User: A loop glutamate stands out on this Pseudomonas phage tail fiber protein, with an antibody Fv's side chains gathered around it. The target sequence, possibly just one domain, is: MSAAVTLDSLTYYLSNQAIASRPTAWTVSLHSAAPGVDGIANELAYSGYARRAVVFDFDDSAPAAPFASNTADLTFPAPGTDQTVTHVVVWGGSVPLVIQALRDPKTLPAGVDAILAAGELIIGGTN

The starting Fv is: VH: QVQLKESGPGILQPSQTLSLTCSFSGFSLSTLTISVSWIRQPSGKGLEWLAHIYMFDYESYNPSLKSRLKISKDTSNNQVFLKITSVDTADTATYYCVQRSNDYWGQGTSVTVSS VL: DIVLTQSPGSLAVSLGQRATISCRASESLLRKDDNRLHWYQQKPGQPPKLLIYRASNRASGIPDRFSGSGSRTDFTLTINPVEADDVATYYCQQNVNNRWTFGAGTKLEIK

The predicted pose of the binder on its target:
């Protein structure tokens, strides 16, 4: 969870202060290195790159490790050159909600669309 | 040519740990969109999903077997592993590894648990 | 867990005829506009092969004599016309909750 989400959680549960409205739209960004606290740094920038809209389903069948997953394929268009991905950010509007480091660097190969198939982008659980 | 090949012990005894390896060729596990499942099939019976390692390395397991299963990978050697602890005769089956995004299946490896 | 019940367990069909295989789920497989129900074919001595994904979409390279239909809890695989190469066991599979389950299979034979 990002710093922004952590603050909202503490505010919501441990005070009577108002917090920001719930996001109504979510996107995913890919990063070649650590994005920083605000999620902005090191986002990929190849021709045709853009953040992709996502809708999540939730699975709480394991109550100690609930998770969300994408309901539909996310397609990042083919880059002109190989790209390295080390981090993923999930956005609610302009707010970074999740900043997740990958266990290993991953490659987006040149000339190949990257399809994150439905159910394959997992947020939460243990990783 | 993308190929998956399972390997395992062939035969083992009850209470031992079954260790399975899935080796990829023609493709790299470092590619962002790769995810892998293990599925087994007892002789003359249906298919049973065991575990999945997702493209961001989240792991999921068949809940009836979860306490006995561990999926893992070694990206540098292009391999995915499955361990099943405390085996018994009910674990006798053909074991498949599957790259789900392209429906690539290995040919399967036969495992027999006998006393 | 979501239980998938296939019927019949086995089916014998003459060449050129229609084969119909049913899969019923213990709860709805519909998520938004997609039914998360898939069909696989397994020929003797071979691994399974994807035929139909998301209830009605043929996988790449699958002939149009294979079709899928249904929604929510009731799904059908249709093979028309049946050819000799179709001797296999057919499985339905769901992935609604990322805890994947398969039906018990339907064995297709030629009369």
């Amino acid at each position: 969870m990002s710093a922004a989400v952590t603050l909202d959680s503490l505010t919501y549960y441990l005070s009577n202060q108002a917090i920001a409205s719930r996001p109504t739209a979510w996107t995913v960004s890919l990063h070649s290195a650590a994005p920083g606290v605000d999620g902005i740094a090191n986002e990929l920038a190849y021709s045709g790159y853009a953040r992709r809209a996502v809708v999540f389903d939730f699975d709480d069948s394991a109550p100690a490790a609930p998770f969300a997953s994408n309901t539909a394929d996310l397609t990042f268009p083919a880059p002109g050159t190989d790209q390295t991905v080390t981090h993923v950010v999930v956005w609610g509007g302009s707010v970074p909600l999740v900043i997740q480091a990958l266990r290993d660097p991953k490659t987006l190969p040149a000339g190949v669309d990257a399809i994150l198939a439905a159910g394959e982008l997992i947020i939460g659980g243990t990783n | 040519q993308v190929q998956l090949k399972e390997s395992g012990p062939g035969i083992l005894q009850p209470s031992q740990t079954l260790s399975l390896t899935c080796s990829f060729s023609g493709f790299s596990l470092s590619t962002l969109t790769i995810s892998v499942s293990w599925i087994r099939q007892p002789s003359g019976k249906g298919l049973e999903w065991l575990a999945h390692i997702y493209m961001f390395d989240y792991e999921s397991y068949n809940p009836s077997l979860k306490s006995r299963l561990k999926i893992s990978k070694d990206t540098s050697n292009n391999q995915v592993f499955l361990k099943i602890t405390s085996v018994d005769t009910a674990d006798t089956a053909t074991y498949y590894c599957v790259q789900r995004s392209n429906d690539y299946w290995g040919q399967g490896t036969s495992v027999t648990v006998s006393s | 867990d979501i239980v998938l019940t296939q019927s019949p367990g086995s089916l014998a069909v003459s060449l050129g005829q229609r084969a119909t295989i049913s899969c019923r789920a213990s709860e709805s497989l519909l998520r938004k506009d997609d039914n998360r129900l898939h069909w696989y074919q397994q020929k003797p001595g071979q691994p399974p092969k994807l035929l139909i994904y998301r209830a009605s979409n043929r996988a790449s390279g699958i002939p149009d004599r294979f079709s899928g239909s249904g929604s929510r809890t009731d799904f059908t695989l249709t093979i028309n016309p049946v050819e000799a190469d179709d001797v296999a066991t057919y499985y339905c599979q769901q992935n609604v909750n990322n805890r994947w389950t398969f039906g018990a299979g339907t064995k297709l034979e030629i009369k």

What surrounds that glutamate?

Expert: Numbering sequentially along each chain, it is target E120, which hydrogen-bonds to VH S35 and H52 and lies against VH Y54 and M55. All structures and binding effects here are computed, not measured. Each design is compared with the template, meaning the best design so far.

User: VH F56 rests on target V88, L102, L116 and L121, and VL N98 on target F67. Would VH F56V with VL N98G change binding?

Expert: Yes, it is predicted to be much weaker, and no reliable complex emerges. Both swaps shorten side chains, probably leaving gaps against hydrophobic surface.

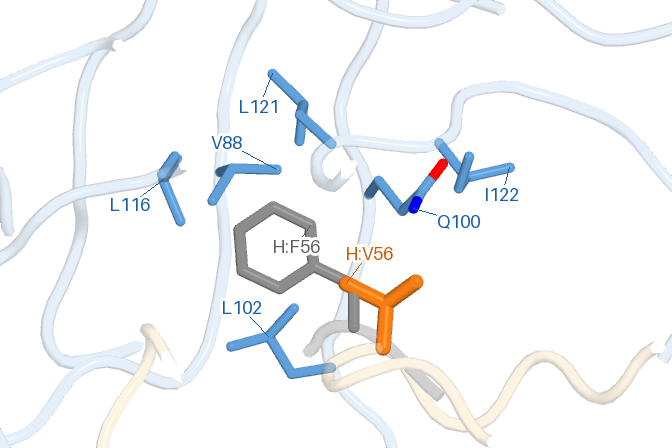
VH F56V near target V88, L102, L116 and L121, with the old side chain gray, the new one orange and target residues blue. Each close-up shows one of several predicted models, with close polar atoms joined by dashes; the description keeps to bonds found in a majority of the models.

User: I'm considering VH L29F, T31V and T33N. The old residues respectively graze target K106, touch P109 and touch A114. Worth it?

Expert: Probably not; predicted binding falls sharply. With no dependable pose, the cause is unclear, though a bulky phenylalanine could reshape CDR-H1.

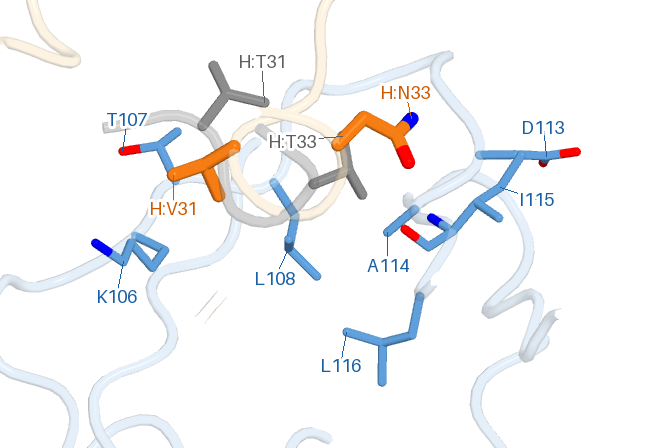
VH T31V and T33N beside target T107, L108 and A114.

User: VH L32 lies against target K106 and L108 and pairs backbones with T107. VL R36 hydrogen-bonds to target T71's backbone. Does VH L32W with VL R36K bind less well?

Expert: Yes, less well, by prediction. Tryptophan adds target L30, V85 and A114 but loses the T107 pairing, and lysine finds no lasting partner. Extra packing apparently fails to repay the lost hydrogen bonds.

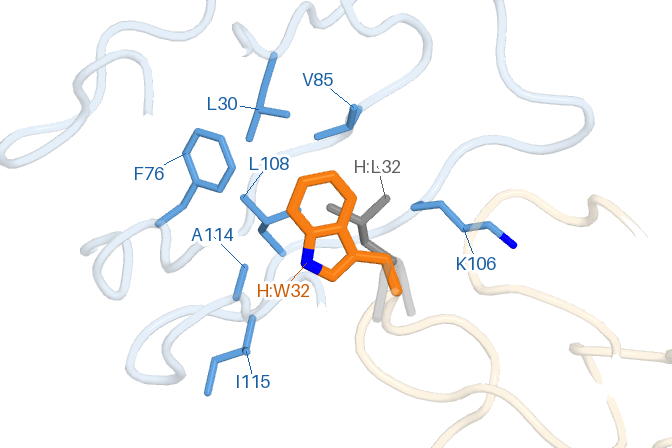
VH L32W among target L30, V85, K106, L108 and A114.

User: VH D57 touches target R103 and forms a salt bridge with K106, near the like-charged D104. VH E59 bridges to target R103. Would VH D57E plus E59K make a difference?

Expert: Yes, modelled binding is far weaker, and the placement is uncertain. Lysine would put a positive charge beside target R103, plausibly turning attraction into repulsion.

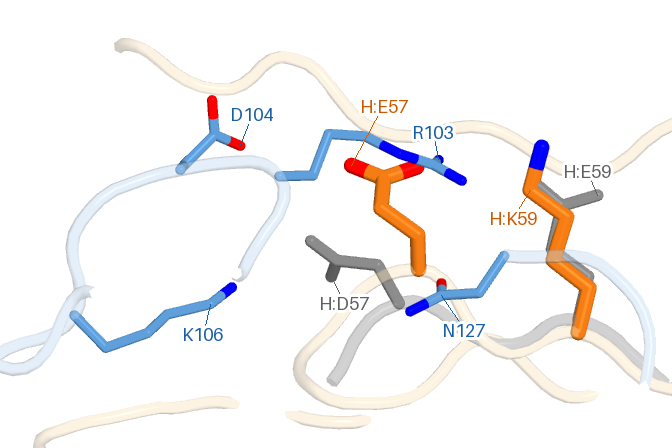
VH D57E and E59K, overlaid on the template's pose, near target R103, D104 and K106.

User: How about VH T31M, F56L and D57I, changing the contacts with target P109, the V88/L102 patch and K106? Worthwhile?

Expert: Unlikely; a large drop is predicted, with no trustworthy pose. Isoleucine cannot keep the salt bridge to target K106, though the other swaps may contribute.

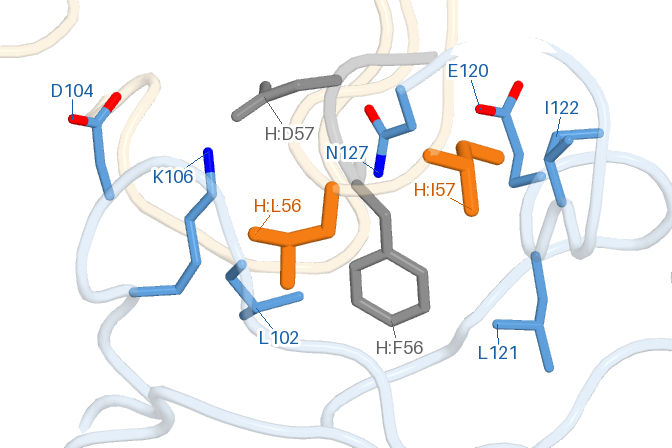
VH F56L and D57I, overlaid on the template's pose, near target L102, K106 and L121.

User: VH S30 pairs backbones with target T107, and VH F56 occupies that hydrophobic patch. Does VH S30D with F56M bind less well?

Expert: No, it is predicted to bind better, and becomes the template. VH D30 keeps the pairing. Methionine holds target L102 and L121, trading V88 and L116 for Q100, while VH D57 gains a backbone hydrogen bond to target R103. A flexible, unbranched side chain may help the loop settle, but neither swap is tested alone.

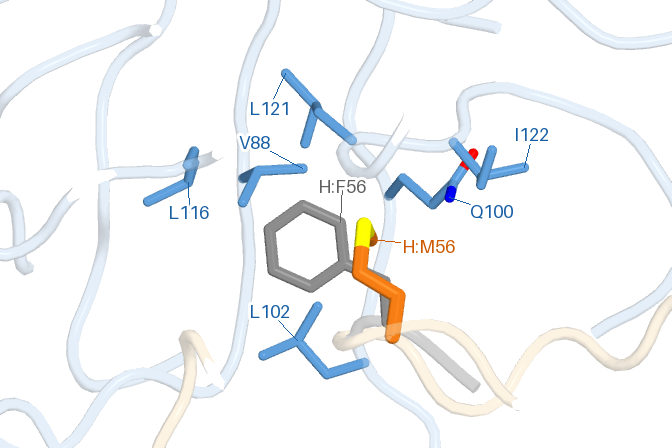
VH F56M among target V88, Q100, L102 and L121.

User: Now VH T33 touches target A114 and I115, VH Y54 lies on target E120 and I122, and VL R31 bridges to target D57. Would VH T33I and Y54N with VL R31N alter binding?

Expert: Yes, the prediction is much weaker. VH I33 keeps only target A114. VH N54 and M55 make backbone hydrogen bonds with target E120, but the ring's packing disappears, as does a VH R100 salt bridge to E120. VL N31 touches and hydrogen-bonds to target D57. These neutral bonds seem poor substitutes for aromatic packing and charge pairing.

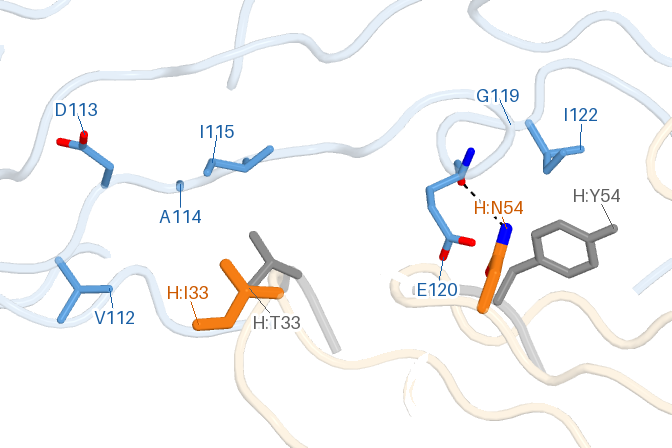
VH T33I and Y54N near target A114, I115, E120 and I122.

User: VH M55 sits against target L116 and E120, and VL R31 has its bridge. Are VH M55K and VL R31D worth trying?

Expert: Probably not; expected binding drops steeply, and no convincing complex forms. Aspartate likely repels target D57, while lysine brings charge against hydrophobic L116.

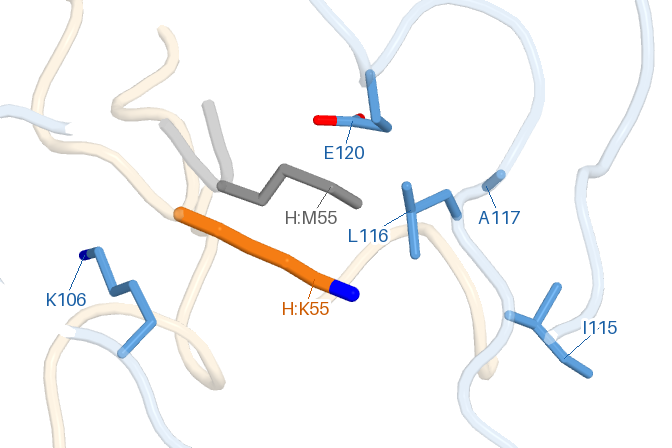
VH M55K, overlaid on the template's pose, near target L116 and E120.

User: Next are VH T33V, VH Y58F and VL R31H. VH T33 meets target A114 and I115, VH Y58 target F67 and I122, and VL R31 target D57. Is binding poorer?

Expert: Yes, far poorer in the prediction, with no settled pose. The VH swaps merely remove hydroxyls, so the loss is hard to explain, but mostly neutral histidine would probably forfeit the salt bridge.

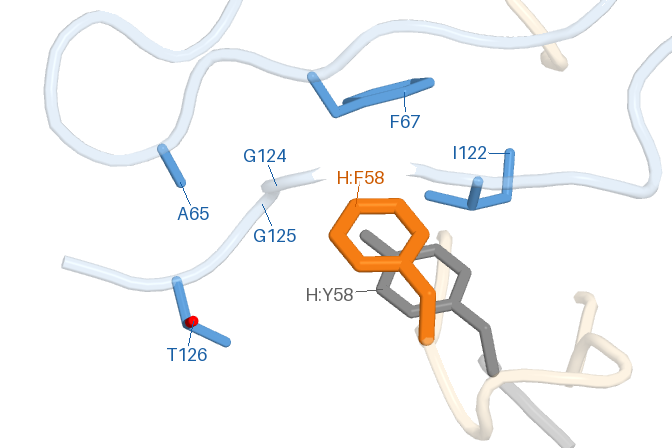
VH Y58F beside target F67, I122 and G125.

User: Would VH D30H, L32Y and Y58E shift binding? The first two positions pair with target T107, and the last covers target F67 and I122.

Expert: Yes, computed binding is greatly reduced, and the arrangement is unresolved. Tyrosine may crowd the backbone pairing, and glutamate suits a hydrophobic surface poorly.

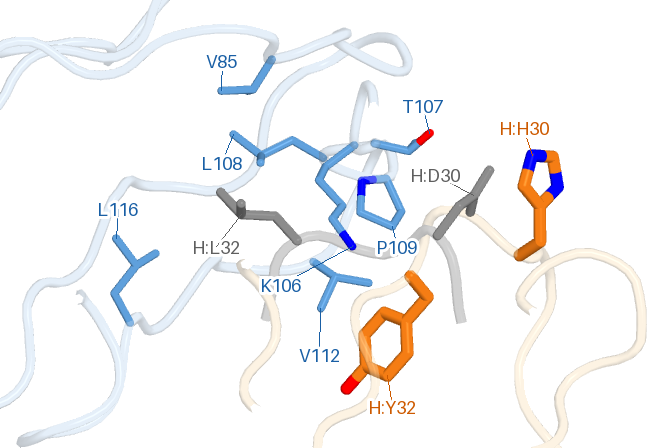
VH D30H and L32Y, overlaid on the template's pose, near target K106, T107 and L108.

User: Consider VH D30Y and L32W at that same pairing, plus VH S35T, where serine hydrogen-bonds to target E120. Any use?

Expert: Probably none; a major loss is predicted, without a credible pose. Tryptophan accompanied a broken pairing earlier, and threonine's methyl might crowd target E120.

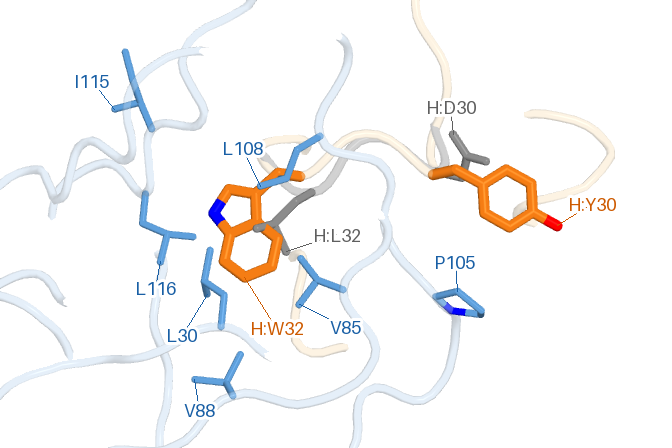
VH D30Y and L32W near target V85, P105 and L108.

User: VH D30 pairs with target T107, VH Y58 covers target F67 and I122, and VL N98 now only brushes target G119. Do VH D30P and Y58W with VL N98D weaken binding?

Expert: Yes, severely, according to the prediction, and the pose is unreliable. Proline could distort the paired backbone, and aspartate may repel target D59.

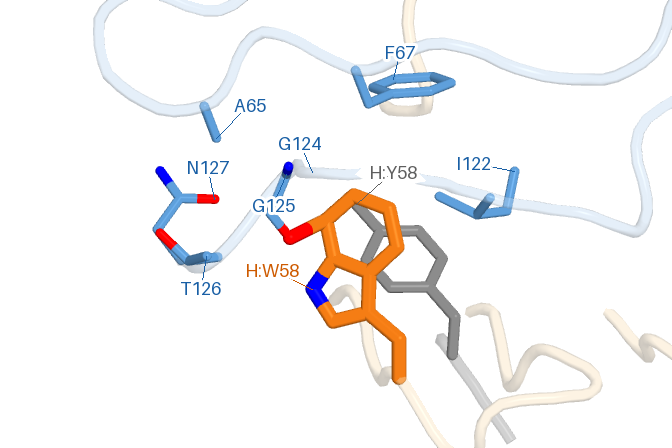
VH Y58W beside target F67, I122 and G124.

User: VH L32 pairs with target T107, and VH T33 nestles against target A114 and I115. Would VH L32P with T33F bind differently?

Expert: Yes, much more weakly as modelled, with no clear placement. Proline lacks the amide hydrogen used in backbone pairing, and phenylalanine may be too large here.

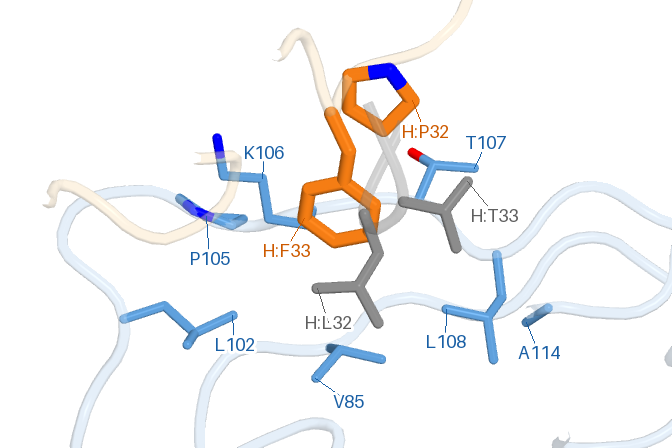
VH L32P and T33F, overlaid on the template's pose, near target T107, L108 and A114.

User: What about VH D30S, VH Y58H and VL N98S, at the contacts with target T107, F67/I122 and G119 respectively? Worth it?

Expert: Probably, yes. A gain is predicted, making this the template. VH S30 keeps the pairing. VH H58 rests on target I122 and G125 and hydrogen-bonds to G124's backbone. VL S98 touches target F67 and hydrogen-bonds to target D59, and VH M56 reaches target V88. Compact polar groups plausibly fit better, outweighing the loss of VH R100's bridge to target E120 and VL K32's contact with target V55.

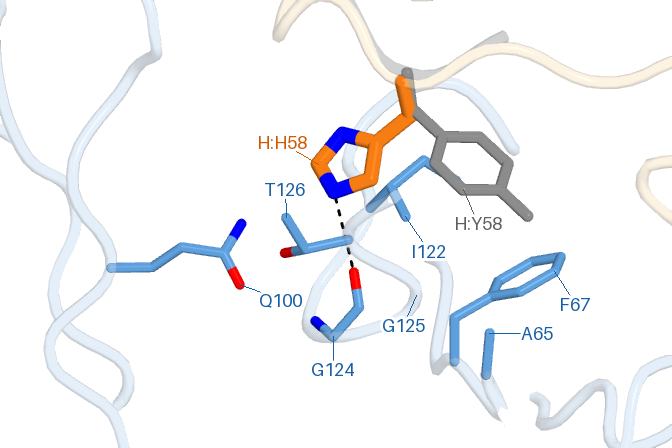
VH Y58H beside target I122, G124 and G125.

User: Which design is best overall?

Expert: That last one, carrying VH F56M, VH Y58H and VL N98S: VH: QVQLKESGPGILQPSQTLSLTCSFSGFSLSTLTISVSWIRQPSGKGLEWLAHIYMMDHESYNPSLKSRLKISKDTSNNQVFLKITSVDTADTATYYCVQRSNDYWGQGTSVTVSS VL: DIVLTQSPGSLAVSLGQRATISCRASESLLRKDDNRLHWYQQKPGQPPKLLIYRASNRASGIPDRFSGSGSRTDFTLTINPVEADDVATYYCQQNVNSRWTFGAGTKLEIK

Its predicted binding is far better than the starting design's, with moderate confidence in the interface.

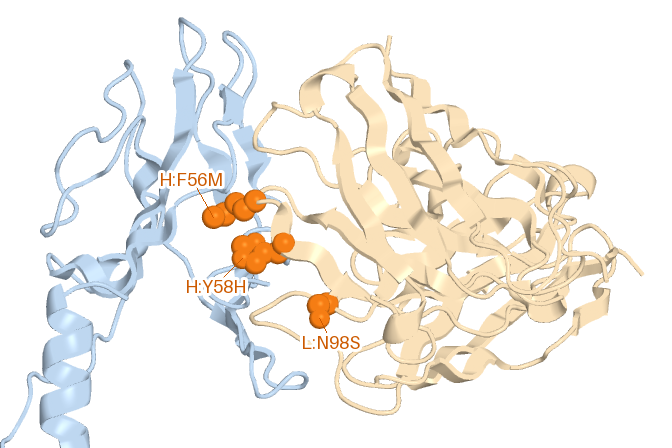
The final complex, target pale blue and binder pale orange, with side chains changed from the start as orange spheres.

User: So what does this target want?

Expert: Swaps came in groups, so individual roles are inferred. The predictions favor backbone pairing of VH S30 and L32 with target T107, and VH S35, H52, Y54 and M55 around target E120. They favor flexible, hydrophobic VH M56 against target L102 and L121, with hydrogen-bonding VH H58 and VL S98 near target G124 and D59. Charges should stay complementary: acidic VH D57 and E59 for target K106 and R103, and basic VL R31 for target D57. They disfavor reversing those charges, shrinking VH Y54, or putting prolines or bulky rings into CDR-H1.